User: The target here is a glyoxalase from an unclassified Synechococcus, and the sequence may be just one domain of it. The binder is a minibinder of 64 residues.

Target sequence: MSIGELVTIKLTHPFIKGINHSAMTAPPGQEDQARSFYSGLLKMKEGAIPAHLGNLQGQVKTGLIWFVFNDAMIHIVFDEAHTPIPAGRHLCFQIDNLTALHQLLTTHGHVPFGEEKLSDRKRFFVKDPFDNCLEFLEFQPPRA

Starting binder: MTDEEFDAYMDELERRQLEAGASPEEIVETNRQAVALALAQSDDPEEREELRRFRERLERWYAR

What does the binding site look like, and how is the binder placed on it?

Expert: The structures and the binding outcomes are both computer predictions, drawn from modelled complexes of target and binder; nothing is measured, and whether any design really binds is unknown. The site centres on a target loop running from Lys43 to His52, which offers lysines, Glu46 and exposed backbone. Beside it lie strand residues, including Leu56, Lys61, Trp66, Val68 and Met73, with Arg35 on a nearby helix. The binder lays three helices over this surface. Helix 1 brings Tyr9, Leu13, Arg16 and Gln17; helix 2 brings Glu26, Thr30, Asn31, Gln33, Ala34 and Leu37; helix 3 brings Leu51 and Phe54.

User: Start with helix 1. What happens with Tyr9Phe, which removes only a hydroxyl?

Expert: In the starting design, binder Tyr9 packs against target Ala48, and its side chain hydrogen-bonds to the backbone of Ile49. With phenylalanine, predicted binding is reduced, so the start remains the running best. The model doesn't settle on a trustworthy placement for Phe9, so its contacts can't be read. A likely reason is that phenylalanine keeps the ring but cannot make the tyrosine's hydrogen bond.

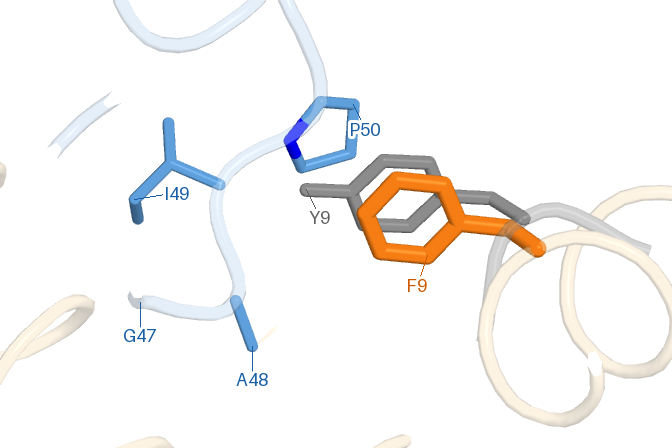
Tyr9Phe near target Gly47, Ala48, Ile49 and Pro50, with the old side chain in gray, the new one in orange and the target in blue. Only one of the repeated predictions is pictured each time, with dashes for its possible hydrogen bonds; the text follows the consensus of the predictions, so the two can differ.

User: And Arg16Lys, also on helix 1? The positive charge stays.

Expert: Arg16 forms a salt bridge with target Glu46 and packs on target Arg35, despite the like charges there. Computed binding goes down sharply with lysine, and the change is dropped. No reliable position emerges for Lys16. Since the charge is kept, the inference is that arginine's larger, flatter charged group matters here, not charge alone.

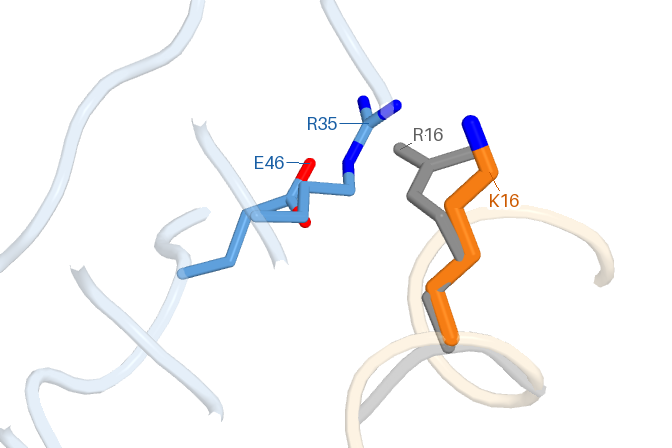
Arg16Lys, laid onto the earlier design's pose, with target Arg35 and Glu46.

User: What about the loop between helices 1 and 2, with Ala22Leu?

Expert: Ala22 has no steady contact with the target. The modelled interface improves with leucine, and this mutant becomes the running best. Leu22 now packs against target Lys45, probably because its longer side chain can lie along the greasy part of the lysine. Elsewhere, binder Gln41 gains a hydrogen bond to target His21, while Leu37 no longer packs on Asn20.

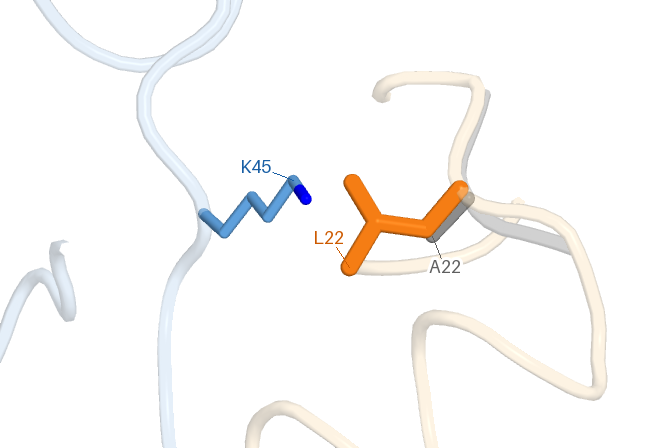
Ala22Leu beside target Lys45.

User: On helix 3, Glu47Asp shortens an acid without changing its charge. How does it do?

Expert: Glu47 packs on target Leu53, a poor partner for a charged group. Predicted binding is improved by the change to aspartate, which is carried forward. Asp47 leaves Leu53 and hydrogen-bonds to target His52, a polar partner that plausibly suits an acid better. The surroundings shift too: Met1 reaches Ala51 and Leu56, and Leu51 trades Leu53 for His52. In exchange, Tyr9 gives up its packing on Ala48, and Glu50 its packing on Leu53.

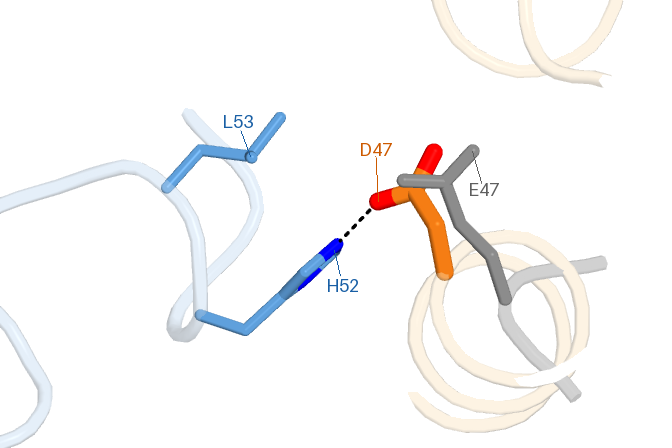
Glu47Asp with target His52 and Leu53.

User: Next, Ala40Tyr, toward the end of helix 2. Does a large aromatic side chain help there?

Expert: Ala40 only grazes target Asn20. With tyrosine, the modelled interface deteriorates badly, and the running best is unchanged. Tyr40 still does no more than graze Asn20, so the added ring earns nothing locally. Meanwhile Met1 loses Ala51 and Leu56, and Asp47 loses its hydrogen bond to His52, although Leu51 regains Leu53 and Phe54 picks up His52. The bulk may disturb how the binder sits, but the contacts don't show how.

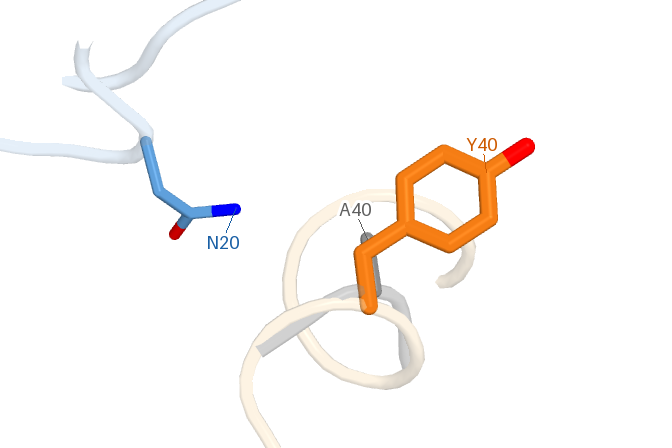
Ala40Tyr near target Asn20.

User: Two helix 3 changes come together now: Glu50Gln and Tyr62Phe. What do they do?

Expert: Glu50 in the running best packs on target His52, whereas Tyr62 has no steady contact with the target. Together the changes raise computed binding, and the double mutant becomes the running best. Gln50 still packs on His52, now without a negative charge, and Phe62 remains away from the target. Met10 also gains packing on Ala48. Neither change can be given the credit, because they are not tested apart, and the contacts offer no clear reason for the gain.

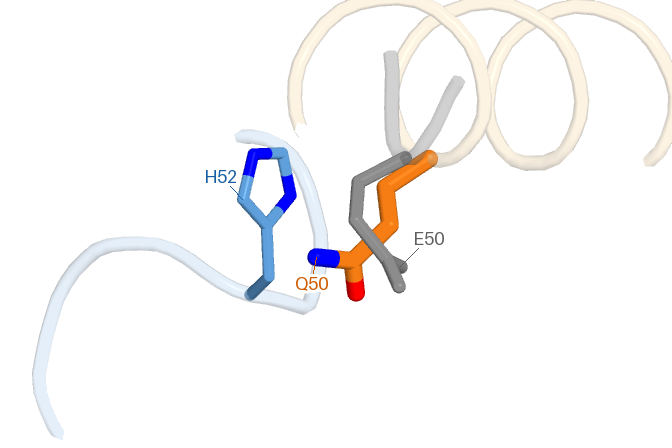
Glu50Gln beside target His52.

User: Still on helix 3, how does Leu51Met compare?

Expert: Leu51 packs on target Pro50 and His52. Methionine lowers predicted binding, so leucine stays. Met51 holds on to His52 but swaps Pro50 for Leu53, and Tyr9 loses its packing on Lys61; Gln41 does gain a hydrogen bond to His21. The two side chains are similarly greasy, so the likelier issue is shape, with the more flexible methionine settling less well against Pro50.

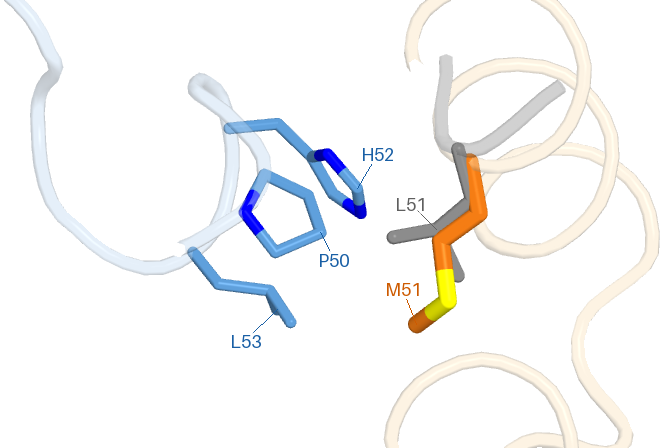
Leu51Met with target Pro50, His52 and Leu53.

User: Tyr9 comes up again, this time as Tyr9Ile together with Gln41Ser on helix 2. What is at stake?

Expert: In the running best, Tyr9 hydrogen-bonds to the backbone of target Ile49 and packs on Leu56 and Lys61, while Gln41 packs on Asn20. Predicted binding is strongly reduced for the pair, and neither change is kept. Ile9 has no steady contact with the target, and Ser41 merely skims Asn20. Isoleucine has neither the ring nor the hydroxyl, which fits the earlier loss with Tyr9Phe, but the share owed to Gln41Ser is unknown.

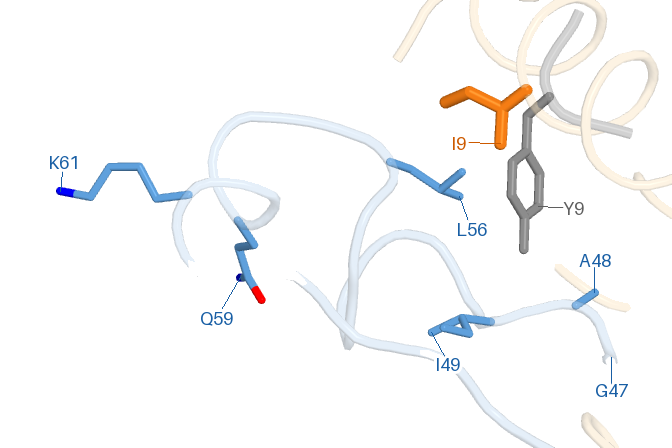
Tyr9Ile with target Gly47, Ala48, Ile49, Leu56, Gln59 and Lys61.

User: Helix 2 has two alanines facing the target. What follows from Ala34Val with Ala38Val?

Expert: Ala34 packs on target Gly47 and Trp66, and Ala38 packs on Trp66 as well. The modelled interface deteriorates by a wide margin with both valines, so the alanines remain. The valines keep those contacts, and Val38 even adds Leu53. The cost appears elsewhere: Met1 loses Leu56, and Tyr9 gives up Leu56 and Lys61 while returning to Ala48. One inference is that the close fit at Trp66 has little room for extra bulk, though the pair cannot say which valine matters more.

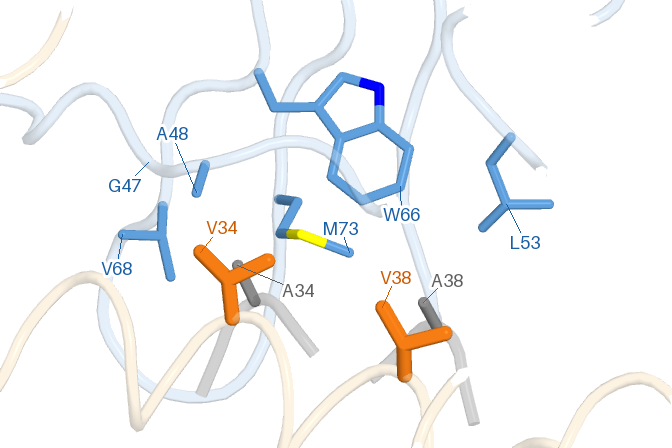
Ala34Val and Ala38Val with target Gly47, Ala48, Leu53, Trp66, Val68 and Met73.

User: Farther along helix 2, what about Leu37His?

Expert: Leu37 packs on target Asp71, Ala72 and Met73, and its backbone hydrogen-bonds to Asn20. With histidine, computed binding goes down, and leucine is retained. His37 still packs on Ala72 and Met73 and adds Asn20, but the backbone hydrogen bond and the packing on Asp71 are gone. Gln33 also loses its hydrogen bond to the backbone of Asn70, and Tyr9 its packing on Lys61. A more polar ring is probably a weaker match for Ala72 and Met73.

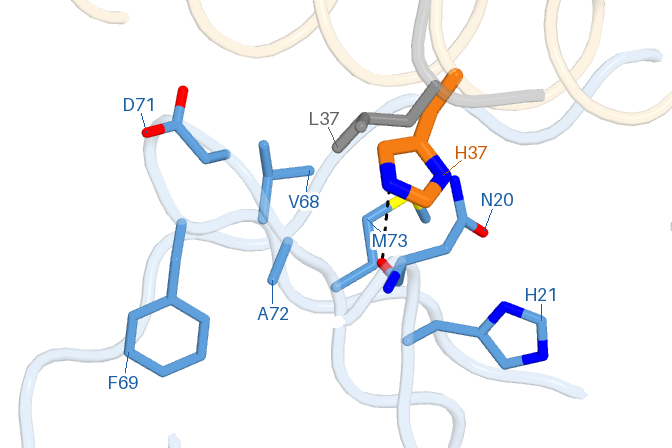
Leu37His with target Asn20, His21, Val68, Phe69, Asp71, Ala72 and Met73.

User: Near the start of helix 2, Glu26Asp and Thr30Arg are made together. What does the pair do?

Expert: Glu26 makes a salt bridge with target Lys45, and Thr30 packs on Lys45 and Val68. Predicted binding falls steeply, and the pair is discarded. Neither new side chain has a dependable placement. A plausible problem is Arg30 bringing positive charge toward Lys45, but the shorter acid at position 26 may contribute too, and this mutant cannot separate them.

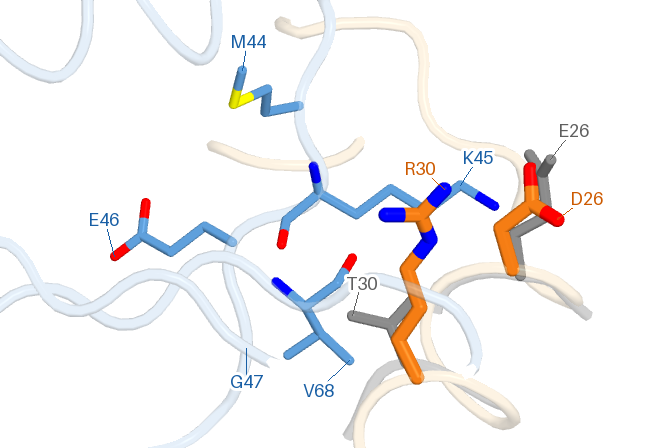
Glu26Asp and Thr30Arg, laid onto the earlier design's pose, with target Met44, Lys45, Glu46, Gly47 and Val68.

User: Back on helix 1, how does Gln17Ala fare?

Expert: The side chain of Gln17 hydrogen-bonds to the backbone of target Glu46. Its removal brings a large drop in computed binding, so glutamine stays in the running best. The model gives no firm position for the alanine. Alanine has no polar group to replace that hydrogen bond, which is the likely reason.

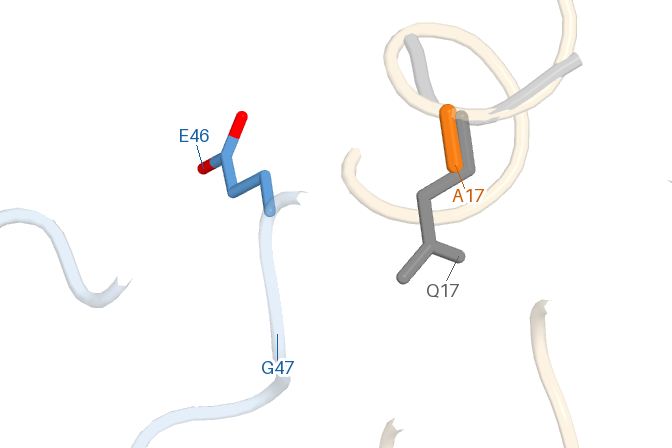
Gln17Ala, laid onto the earlier design's pose, with target Glu46 and Gly47.

User: Positions 26 and 30 change together again, as Glu26Tyr and Thr30Val. Does a greasier pair suit the site?

Expert: The contacts at stake are the same: Glu26's salt bridge with target Lys45, and Thr30's packing on Lys45 and Val68. The modelled interface is much worse with this pair, and the running best stands. Again, neither new residue is placed with confidence. Tyrosine has no negative charge to pair with Lys45, which likely hurts, but the effect of Val30 is not isolated.

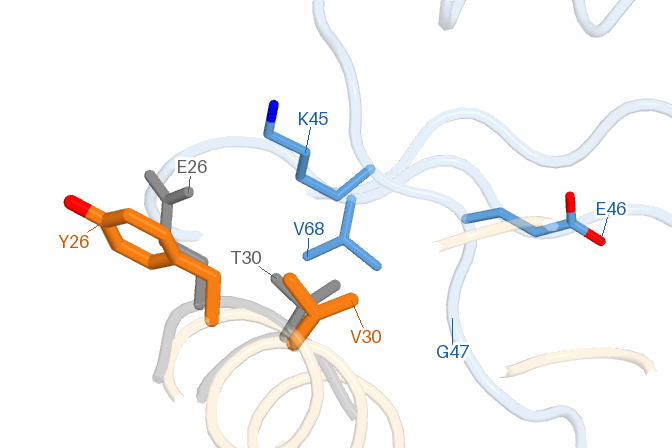
Glu26Tyr and Thr30Val with target Lys45, Glu46, Gly47 and Val68.

User: Arg16 sits close to a target arginine. Does Arg16Gln, which takes the charge away, change the picture?

Expert: Arg16 still pairs with target Glu46 and packs on Arg35. Predicted binding is heavily reduced with glutamine, and arginine is kept. Gln16 has no trustworthy pose. Without a charge it cannot form the salt bridge, and easing the repulsion from Arg35 evidently doesn't compensate in the prediction. Alongside Arg16Lys, this suggests that both the charge and the arginine's own shape count.

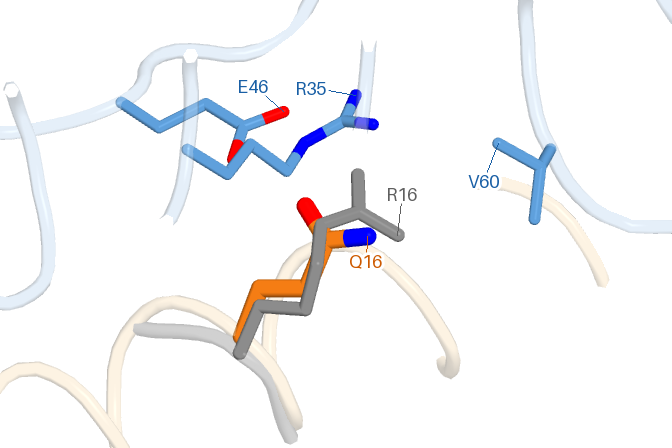
Arg16Gln, laid onto the earlier design's pose, with target Arg35, Glu46 and Val60.

User: And Ala8Asp, next to Tyr9 on helix 1?

Expert: Ala8 makes only marginal contact with target Gln59. Predicted binding is essentially unchanged by aspartate, and the change is not carried forward. Asp8 touches Gln59 just as lightly, so it is no surprise that a new charge at this fringe matters little.

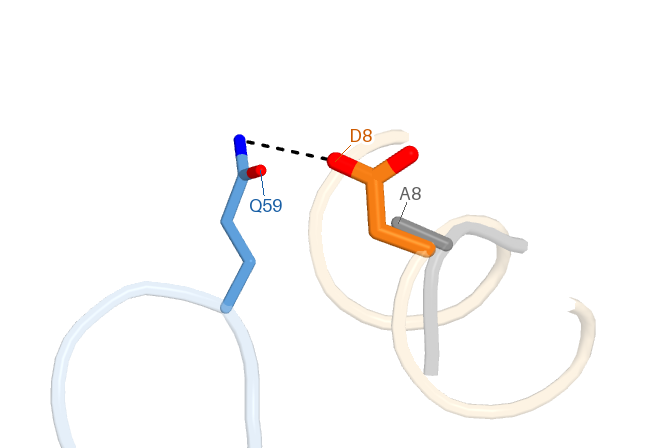
Ala8Asp near target Gln59.

User: What of Thr30Ser on its own? It is a small trim.

Expert: Thr30 packs on target Lys45 and Val68. Despite the modest edit, computed binding drops by a large amount, and threonine stays. Ser30 instead hydrogen-bonds to the backbone of Glu46. Serine lacks threonine's methyl group, which fits the lost packing. Glu26 now packs on Lys45, but Tyr9 loses Lys61 and Phe54 loses Ala51. The contacts don't fully explain so large a fall.

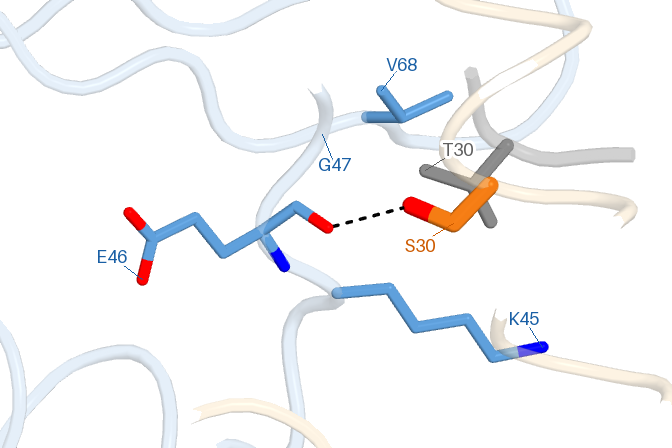
Thr30Ser with target Lys45, Glu46, Gly47 and Val68.

User: Which design comes out best overall, and how does it compare with the start?

Expert: The best is the mutant that adds Glu50Gln and Tyr62Phe to Ala22Leu and Glu47Asp. Its predicted binding is far better than the start's, and its modelled interface is a confident one.

Final binder: MTDEEFDAYMDELERRQLEAGLSPEEIVETNRQAVALALAQSDDPEDREQLRRFRERLERWFAR

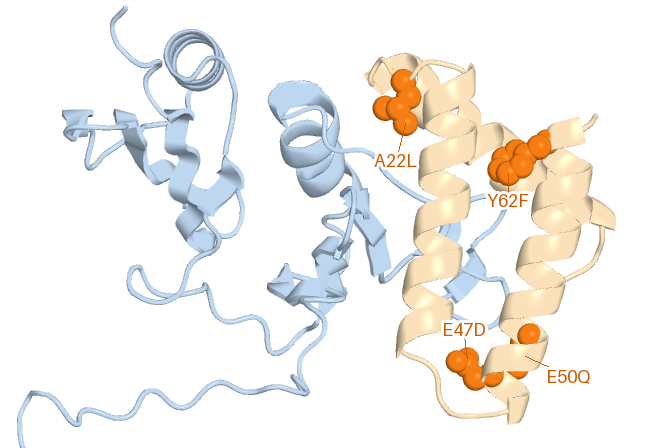
The whole final complex, with the target in pale blue, the binder in pale orange and the side chains that differ from the start as orange spheres.

User: So what does this target want from a binder?

Expert: The predictions favor a polar frame around the Lys43 to His52 loop. On helix 1, they favor a tyrosine at position 9, with both ring and hydroxyl, an arginine at 16 to pair with target Glu46, and a glutamine at 17 to reach that residue's backbone. Lysine or glutamine at 16 looks like a poor substitute.

On helix 2, threonine at 30 is favored over serine for packing on Lys45 and Val68. An acid at 26 makes sense opposite Lys45, although its replacements are only tested alongside changes at 30. Small alanines at 34 and 38 seem to suit Trp66 better than a pair of valines, and leucine at 37 suits Ala72 and Met73 better than histidine.

Around the edges, a leucine at 22 gains packing on Lys45, and an aspartate at 47 finds His52. Leucine at 51 is preferred to methionine against Pro50 and His52. Glutamine at 50 and phenylalanine at 62 help as a pair, with the credit unresolved. What the predictions advise against is bulk that gains no contact, as with tyrosine at 40, and the loss of side chains that hydrogen-bond to the loop's backbone.